The nanobody covered a patch on a YceI family protein from Phaeodactylibacter sp., made up of a short helical stretch and neighbouring loops. Structures were modelled, and every shift in binding was computed, not measured.

Target sequence: MNTKNLFLATICILLTNLSAISQEGFTVKDFKMTVSGTSTLHDWESEATEVVATGNLELAGVQLTGIDKLKVTVPAKRIVSSKGRIMDNKTYDALKADKYPNITFVLNKASVKESKVQATGQLTIAGKSQTVSLSATSKVNSAGNITFSGSKAIKMTDYGMEPPTALMGTIKTGDDVTIKYELTLKPNGNISGTH

Starting nanobody (VHH) sequence: QVQLVESGGGLVQAGGSLRLSCAASGRPSVIITSGWFRQAPGKEREFVAAIDWIDGSKYYADSVKGRFTISRDNAKNTVYLQMNSLKPEDTAVYYCAAESISEDKQGDKSKNYWGQGTQVTVSS

The predicted pose of the binder on its target:
Amino acid sequence: MNTKNLFLATICILLTNLSAISQEGFTVKDFKMTVSGTSTLHDWESEATEVVATGNLELAGVQLTGIDKLKVTVPAKRIVSSKGRIMDNKTYDALKADKYPNITFVLNKASVKESKVQATGQLTIAGKSQTVSLSATSKVNSAGNITFSGSKAIKMTDYGMEPPTALMGTIKTGDDVTIKYELTLKPNGNISGTH
Amino acid sequence: QVQLVESGGGLVQAGGSLRLSCAASGRPSVIITSGWFRQAPGKEREFVAAIDWIDGSKYYADSVKGRFTISRDNAKNTVYLQMNSLKPEDTAVYYCAAESISEDKQGDKSKNYWGQGTQVTVSS
Repeated sequence: MNTKNLFLATICILLTNLSAISQEGFTVKDFKMTVSGTSTLHDWESEATEVVATGNLELAGVQLTGIDKLKVTVPAKRIVSSKGRIMDNKTYDALKADKYPNITFVLNKASVKESKVQATGQLTIAGKSQTVSLSATSKVNSAGNITFSGSKAIKMTDYGMEPPTALMGTIKTGDDVTIKYELTLKPNGNISGTH
Repeated sequence: QVQLVESGGGLVQAGGSLRLSCAASGRPSVIITSGWFRQAPGKEREFVAAIDWIDGSKYYADSVKGRFTISRDNAKNTVYLQMNSLKPEDTAVYYCAAESISEDKQGDKSKNYWGQGTQVTVSS
């Protein structure tokens, strides 16, 4: 046996082991995120028009097995309402968007069981952070993309916000806010990028 | 600056009707919310009705629901209060209020304005 051939075989085995990788990154393929609540006049709904997410997905084949280092960022001034500029401006004032331009979620820990995702992390709104628990469902699409769906109820006052008012303070926004989200991620790893 | 001028107040017998008007004038502005408030002698000013000028949503105090109707005319920058089935306890000075945004790009924030008030007296 030639020693040169033995070294080449050893190097190939070591390189194969060093190059074994899981899914590490992803791209955001699609998203829908709505924020809804109540007021003296009517229920309201706003929608995020931009969502940025980074982090790592852990996959066994096409199955999601874990998530780590997830950070989701929503620019405060990219949250828009069906009621137009006036509602948007009141939203931005409540979010203190000039001083704190981004809303962020930073994952602490996630567990994945049977398409259920249980996560804890830091939600920062208007410069104040709270530890939150999120429950989501995950679904792997035929293209290998992963869609996360869930909702979270929060109180604006827990984040040091004052619910917006109008007309001398007579028209009031309810403190309770529901965030509904759907986020579709495309893993970047060794899965074929033809899709 | 926006100026609000109320009109249509007066003396009316119980069970009667009055229609209040509130015309906005002044610098170019966009009214976003209007409302009516009232103050009886010795009492605090209280809310009566409000209208969102963008979607037309209306809100009324419980004491006037079914008897009073708020409306607006966008072309005239005018809000109305139709008061039917008037009661002596409706006797008050009625104030128009508006929240508006200046069209001259003075910033994004709205401002609140009051009218001077109009007397409504309902005799029994």

Numbering is sequential along each chain and follows no antibody scheme. Changed residues belong to the binder, and their contact partners to the target. Each mutant was built on, and compared with, the best design up to that point, called the working design.

## Mutant 1

p.Ser34Thr changed a CDR1 serine that grazed target Leu167. It was predicted to be deleterious. No reliable complex was modelled, and the added methyl may have crowded this position.

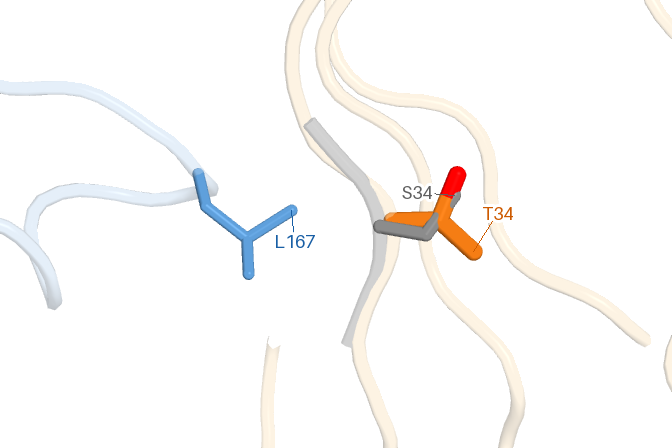
p.Ser34Thr overlaid near Leu167, with the old side chain gray, the new one orange and target residues blue. The close-ups each come from a single predicted structure, whose polar contacts are dashed; the description keeps to bonds found in a majority of the models.

## Mutant 2

In p.Ala97Gly/p.Tyr113Pro, both in CDR3, the alanine had lightly touched Leu167 and Met168, and the tyrosine Met168. Predicted affinity decreased, and the binder's placement became uncertain. Either glycine's flexibility or proline's rigidity could have disturbed the base of the loop.

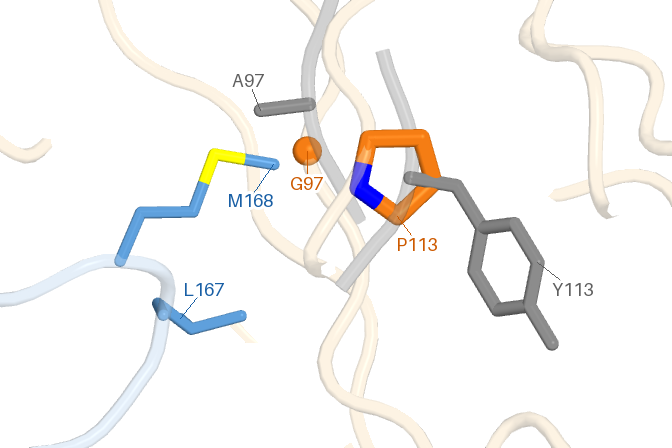
p.Ala97Gly/p.Tyr113Pro with target Leu167 and Met168.

## Mutant 3

p.Ala50Val enlarged a CDR2 residue in marginal contact with Leu167 and Ile171. The change was predicted to be neutral and was not kept. Valine packed against both, suggesting room for a small hydrophobic group, although the closer contact brought no evident gain.

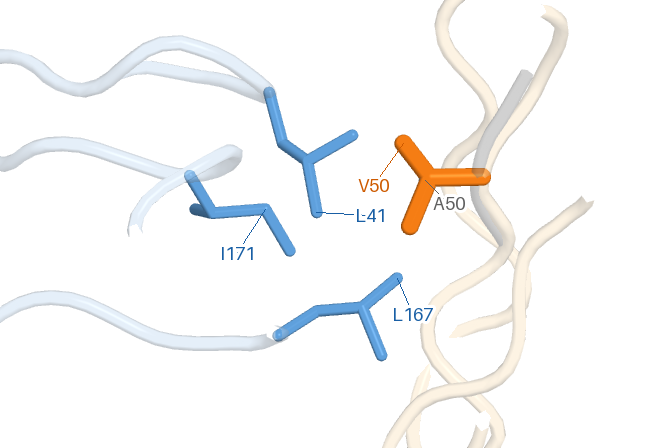
p.Ala50Val with target Leu41, Leu167 and Ile171.

## Mutant 4

p.Gly35Ser added a side chain where a CDR1 glycine brushed Leu167. This was predicted to be harmful, and it gave no dependable pose. A hydroxyl may have fitted poorly beside the nonpolar leucine.

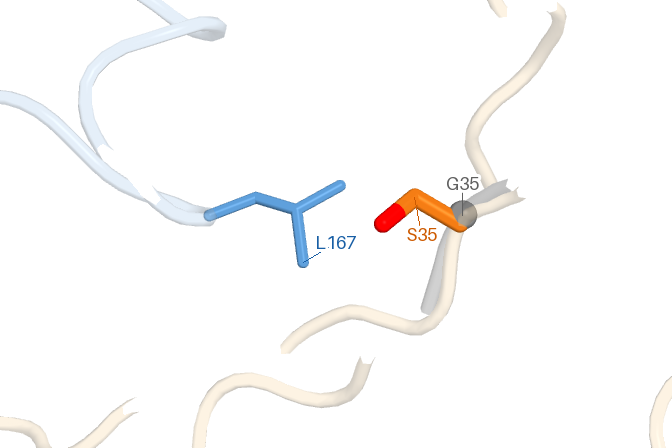
p.Gly35Ser overlaid near target Leu167.

## Mutant 5

p.Ala50Arg replaced the alanine at the edge of Leu167 and Ile171. Predicted affinity decreased. No convincing arrangement emerged, plausibly because a long, charged side chain suited these aliphatic neighbours less well than alanine or valine.

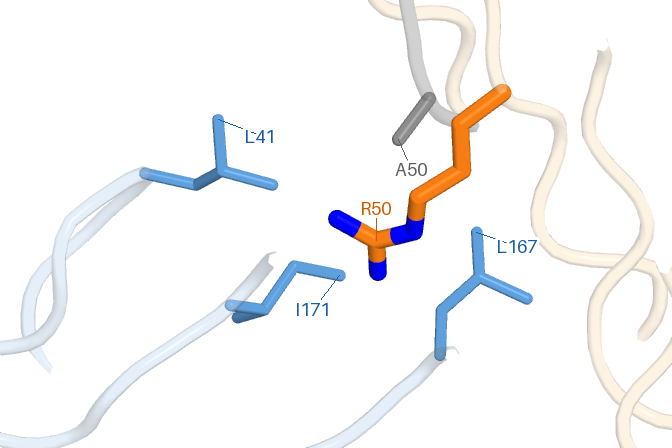
p.Ala50Arg with target Leu41, Leu167 and Ile171.

## Mutant 6

p.Ser57Thr/p.Ala97Asp changed a CDR2 serine resting on Leu41 and the CDR3 alanine skimming Leu167 and Met168. The pair was predicted to be deleterious, with no trustworthy pose. A carboxylate beside hydrophobic residues could have been costly, but the threonine may also have contributed.

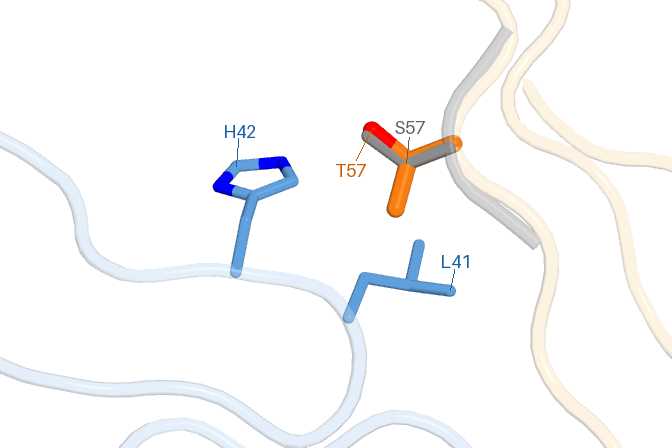
p.Ser57Thr overlaid near target Leu41 and His42.

## Mutant 7

In p.Asp55Gly/p.Ile101Glu, the CDR2 aspartate had formed a salt bridge with Lys83, and the CDR3 isoleucine had packed against Ile86. Predicted affinity increased greatly, and this mutant became the working design.

Gly55 made no lasting contact, Glu101 still lay against Ile86, and binder Asp52 gained packing on His42. Glutamate may have suited the basic surroundings of the target helix, while glycine may have let CDR2 settle differently. Neither change was tested alone.

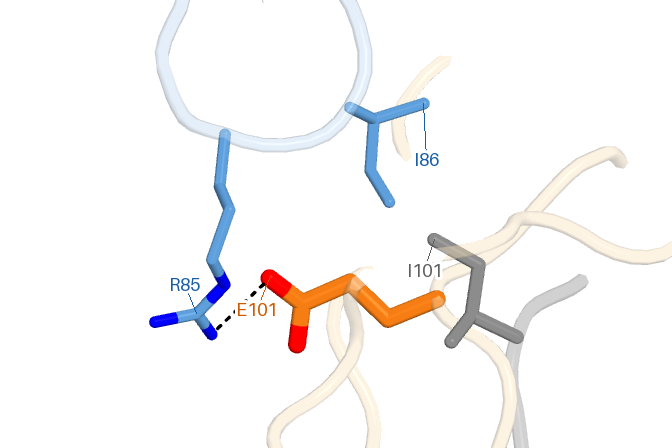
p.Ile101Glu with target Arg85 and Ile86.

## Mutant 8

p.Glu103Asp/p.Asn112Tyr altered two CDR3 residues. The glutamate had no stable partner, whereas the asparagine packed against Met168 and hydrogen-bonded to its backbone. The combination was predicted to be strongly deleterious. The complex could not be placed reliably; tyrosine may have been too bulky, though the aspartate's part remained unknown.

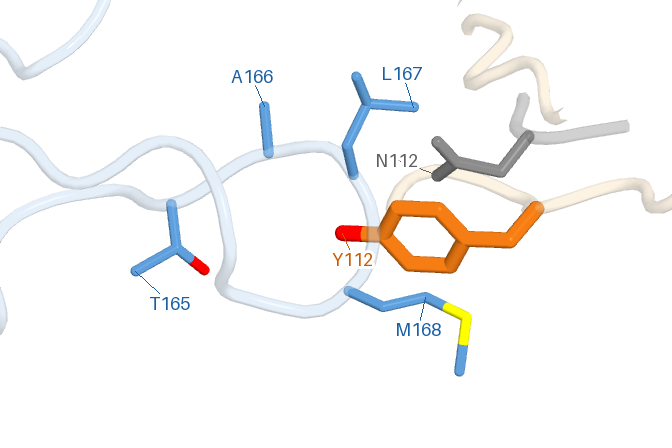
p.Asn112Tyr with target Ala166, Leu167 and Met168.

## Mutant 9

In p.Lys109Leu/p.Tyr113Asn, both in CDR3, the lysine had grazed Ile86 and Asn89, and the tyrosine Met168. Predicted affinity decreased sharply.

Leu109 packed against Met168, and Asn113 held no steady contact. The binder lost hydrogen bonds from Asp108 to target Asn89 and from Asn112 to target Met168, along with Phe37's packing on target Thr170. A rearranged CDR3 probably cost more than the new contact supplied.

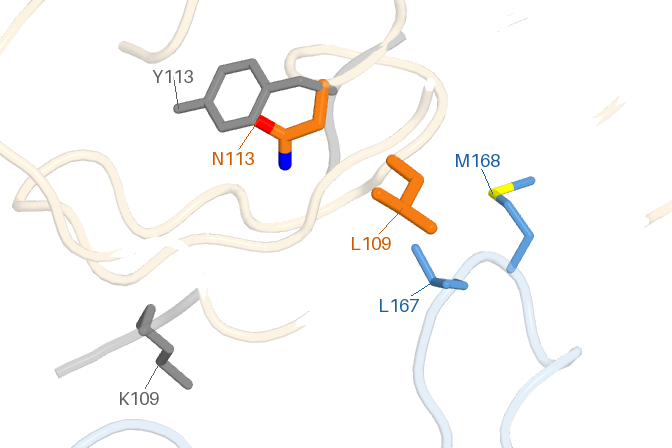
p.Lys109Leu/p.Tyr113Asn overlaid near target Leu167 and Met168.

## Mutant 10

p.Ala98Phe/p.Glu99Gln changed adjacent CDR3 residues. The alanine had only brushed Leu167, but the glutamate formed a salt bridge with Lys90, packed against Ala166 and hydrogen-bonded to the Leu167 backbone. The mutant was predicted to be very harmful, and its pose was unresolved. Losing the charge, adding a bulky ring, or both could have been responsible.

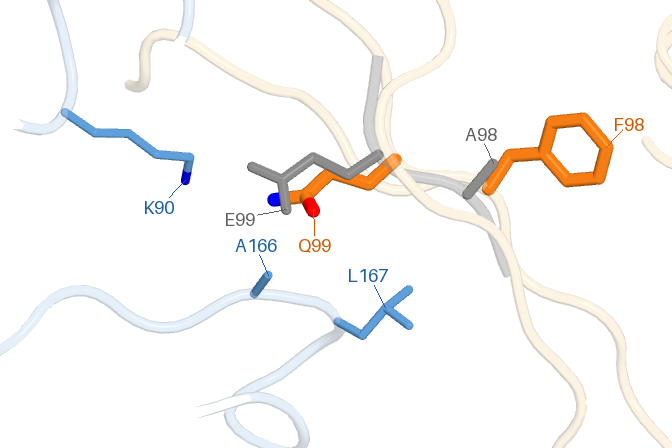
p.Ala98Phe/p.Glu99Gln with target Lys90, Ala166 and Leu167.

## Mutant 11

p.Ile32Trp/p.Asn112Leu replaced a CDR1 isoleucine lying against Ile86 and the asparagine bonded to the Met168 backbone. Together they were predicted to be neutral and were not retained.

Trp32 reached Lys83 as well as Ile86, and Leu112 packed against Leu167 and Met168. The hydrogen bond disappeared, as did binder Phe37's contacts with Met168 and Thr170, so gains and losses may have cancelled.

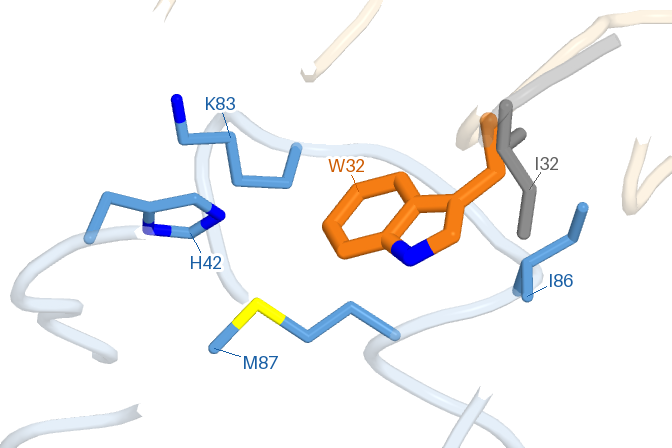
p.Ile32Trp with target Lys83, Ile86 and Met87.

## Mutant 12

In p.Ile54Leu/p.Glu101Tyr, the CDR2 isoleucine had lightly touched Lys83, and the glutamate had rested on Ile86. Predicted affinity decreased.

Leu54 skimmed Lys83 and Met87, Tyr101 packed against Ile86 and Lys90, and binder Val30 reached Ile86. However, binder Phe37 left Met168, and the Asp108 backbone lost its bond to target Asn89. Those losses, or removal of a negative charge near the basic helix, may have outweighed the added packing.

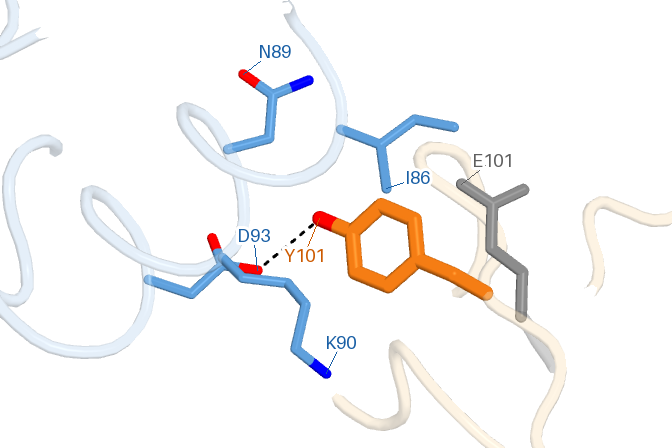
p.Glu101Tyr overlaid near target Ile86, Asn89 and Lys90.

## Mutant 13

p.Thr33Ile/p.Ser102Asp changed a CDR1 threonine packed against Leu167 and a CDR3 serine with no stable contact. The pair was predicted to be beneficial and was carried forward as the working design.

Ile33 spanned Leu41 and Leu167, while Asp102 still had no steady partner. Replacing a hydroxyl with hydrocarbon between leucines offered a plausible explanation, although an indirect effect of the aspartate could not be excluded.

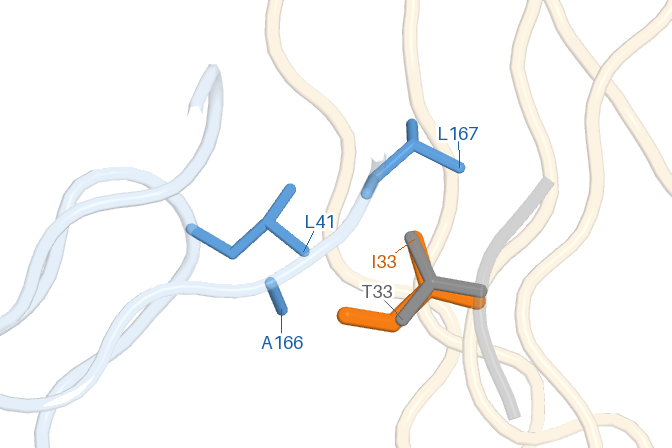
p.Thr33Ile with target Leu41, Ala166 and Leu167.

## Mutant 14

In p.Ala50Trp/p.Ile54Gln, both in CDR2, the alanine had grazed Leu41, Leu167 and Ile171, and the isoleucine had packed against Lys83. A large decrease in affinity was predicted.

Trp50 pressed against the same residues, while Gln54 only brushed Lys83, Gly84 and Arg85. Binder Asp52 lost a salt bridge to Lys83, and binder Ser57 and Tyr59 lost packing on His42 and Thr40, respectively. The indole may have wedged CDR2 away, though the glutamine could have shared responsibility.

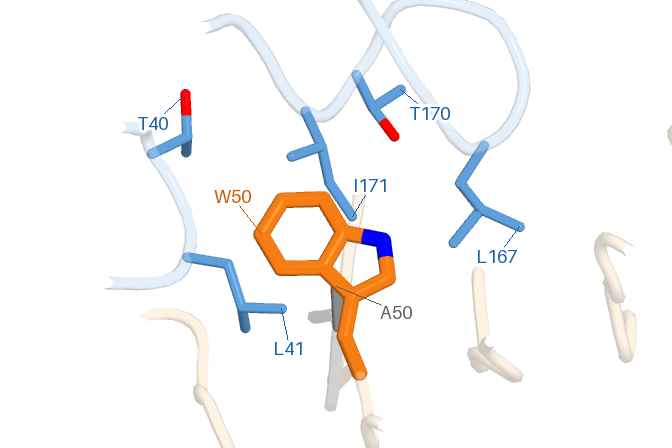
p.Ala50Trp with target Leu41, Leu167 and Ile171.

## Mutant 15

p.Ala97Trp/p.Lys109Tyr placed aromatics in CDR3, where the alanine had skimmed Leu167 and Met168, and the lysine Ile86 and Asp93. This was predicted to be highly deleterious. No credible complex resulted, perhaps because one or both rings lacked room.

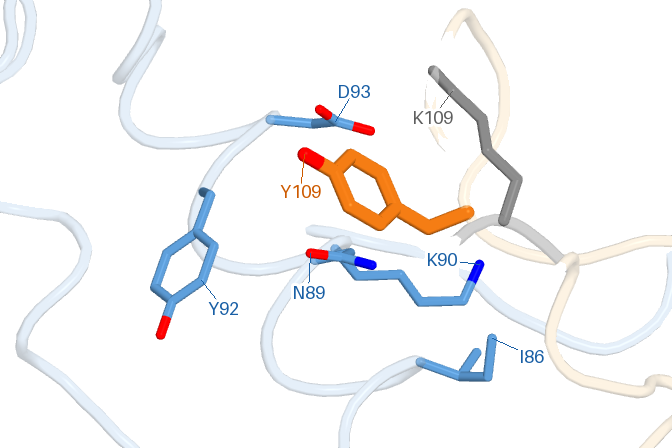
p.Lys109Tyr overlaid near target Ile86, Asn89 and Asp93.

## Mutant 16

p.Tyr59Trp/p.Asn112Leu replaced a CDR2 tyrosine resting on Thr40 and the asparagine bonded to Met168. The changes were predicted to be harmless but no improvement, and the working design stood.

Trp59 kept the Thr40 contact, and Leu112 packed against Met168 without the hydrogen bond. Binder Ile32 shifted from Ile86 to Arg85, Ile54 also met Arg85, and Glu99 reached Met87. The binder's Phe37 lost Thr170, and its Asp52 lost the Lys83 salt bridge. Contacts appeared to have been exchanged without net gain.

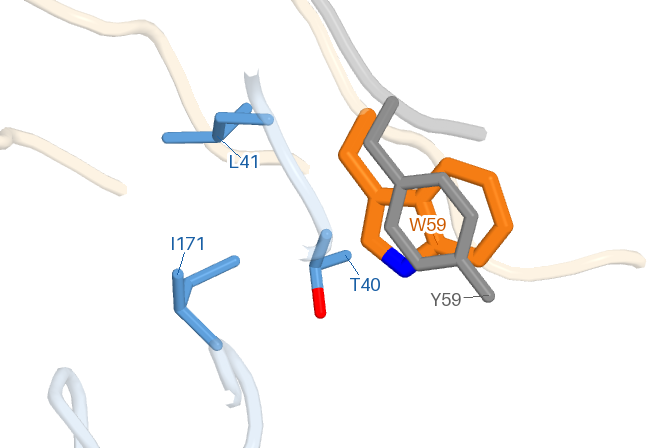
p.Tyr59Trp with target Thr40, Leu41 and Ile171.

## Mutant 17

p.Ile32Phe changed the CDR1 isoleucine packed against Ile86. It was predicted to be helpful and was kept. Phenylalanine extended the contact to Met87 and Lys90, suggesting that a flat ring covered the helix better than a branched side chain.

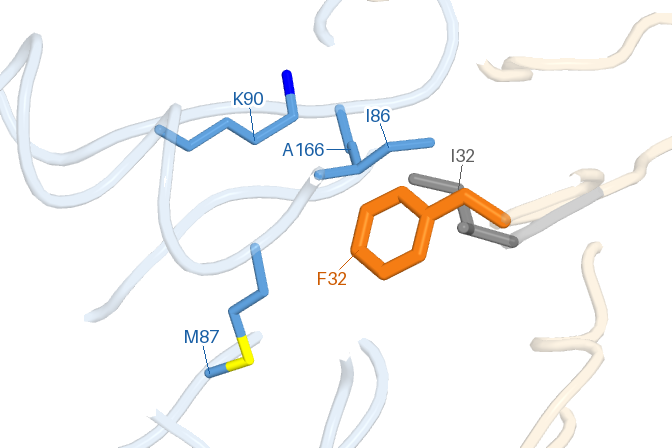
p.Ile32Phe with target Ile86, Met87 and Lys90.

## Final design and target preferences

Mutant 17 was the best design overall, carrying p.Ile32Phe/p.Thr33Ile/p.Asp55Gly/p.Ile101Glu/p.Ser102Asp. Its predicted affinity was far above that of the starting nanobody, although the modelled interface was only moderately confident.

Final sequence: QVQLVESGGGLVQAGGSLRLSCAASGRPSVIFISGWFRQAPGKEREFVAAIDWIGGSKYYADSVKGRFTISRDNAKNTVYLQMNSLKPEDTAVYYCAAESEDEDKQGDKSKNYWGQGTQVTVSS

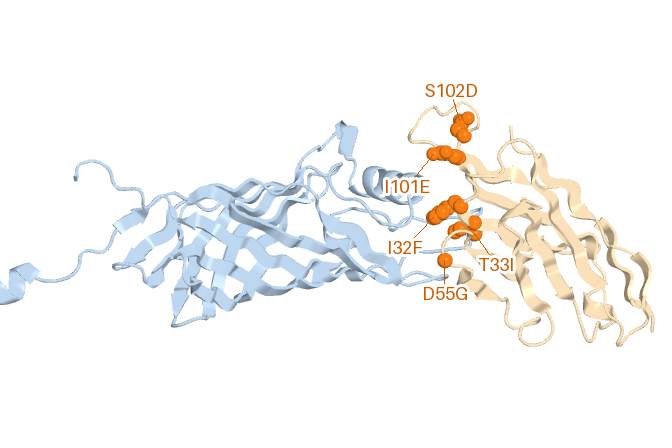
The final complex, with the target pale blue, the binder pale orange and side chains differing from the start as orange spheres.

The predictions favored hydrophobic cover for the target's loops. Binder Ile33 joined Leu41, Leu167 and Ile171, while framework Phe37, Phe47 and Trp114 together covered Leu167, Met168 and Thr170. In CDR2, Asp52, Ser57 and Tyr59 lined the target's Thr40–His42 loop.

On the target helix, the predictions favored phenylalanine at binder position 32, flanked by acidic residues: Glu99 paired with target Lys90 and, in the final model, Glu101 with target Arg85. The CDR3 backbone also hydrogen-bonded to target Asn89. Binder position 112 consistently faced Met168, with asparagine retained and leucine tolerated in paired changes.

The predictions disfavored enlarging binder Ser34 or Gly35 and placing arginine at position 50, where alanine or valine sufficed. Paired changes also argued, less directly, against tryptophan at 50, removing the charge at 99 or 101, and replacing Ala97, Ala98, Lys109 or Tyr113. Extra packing tended not to help when it came at the expense of existing contacts.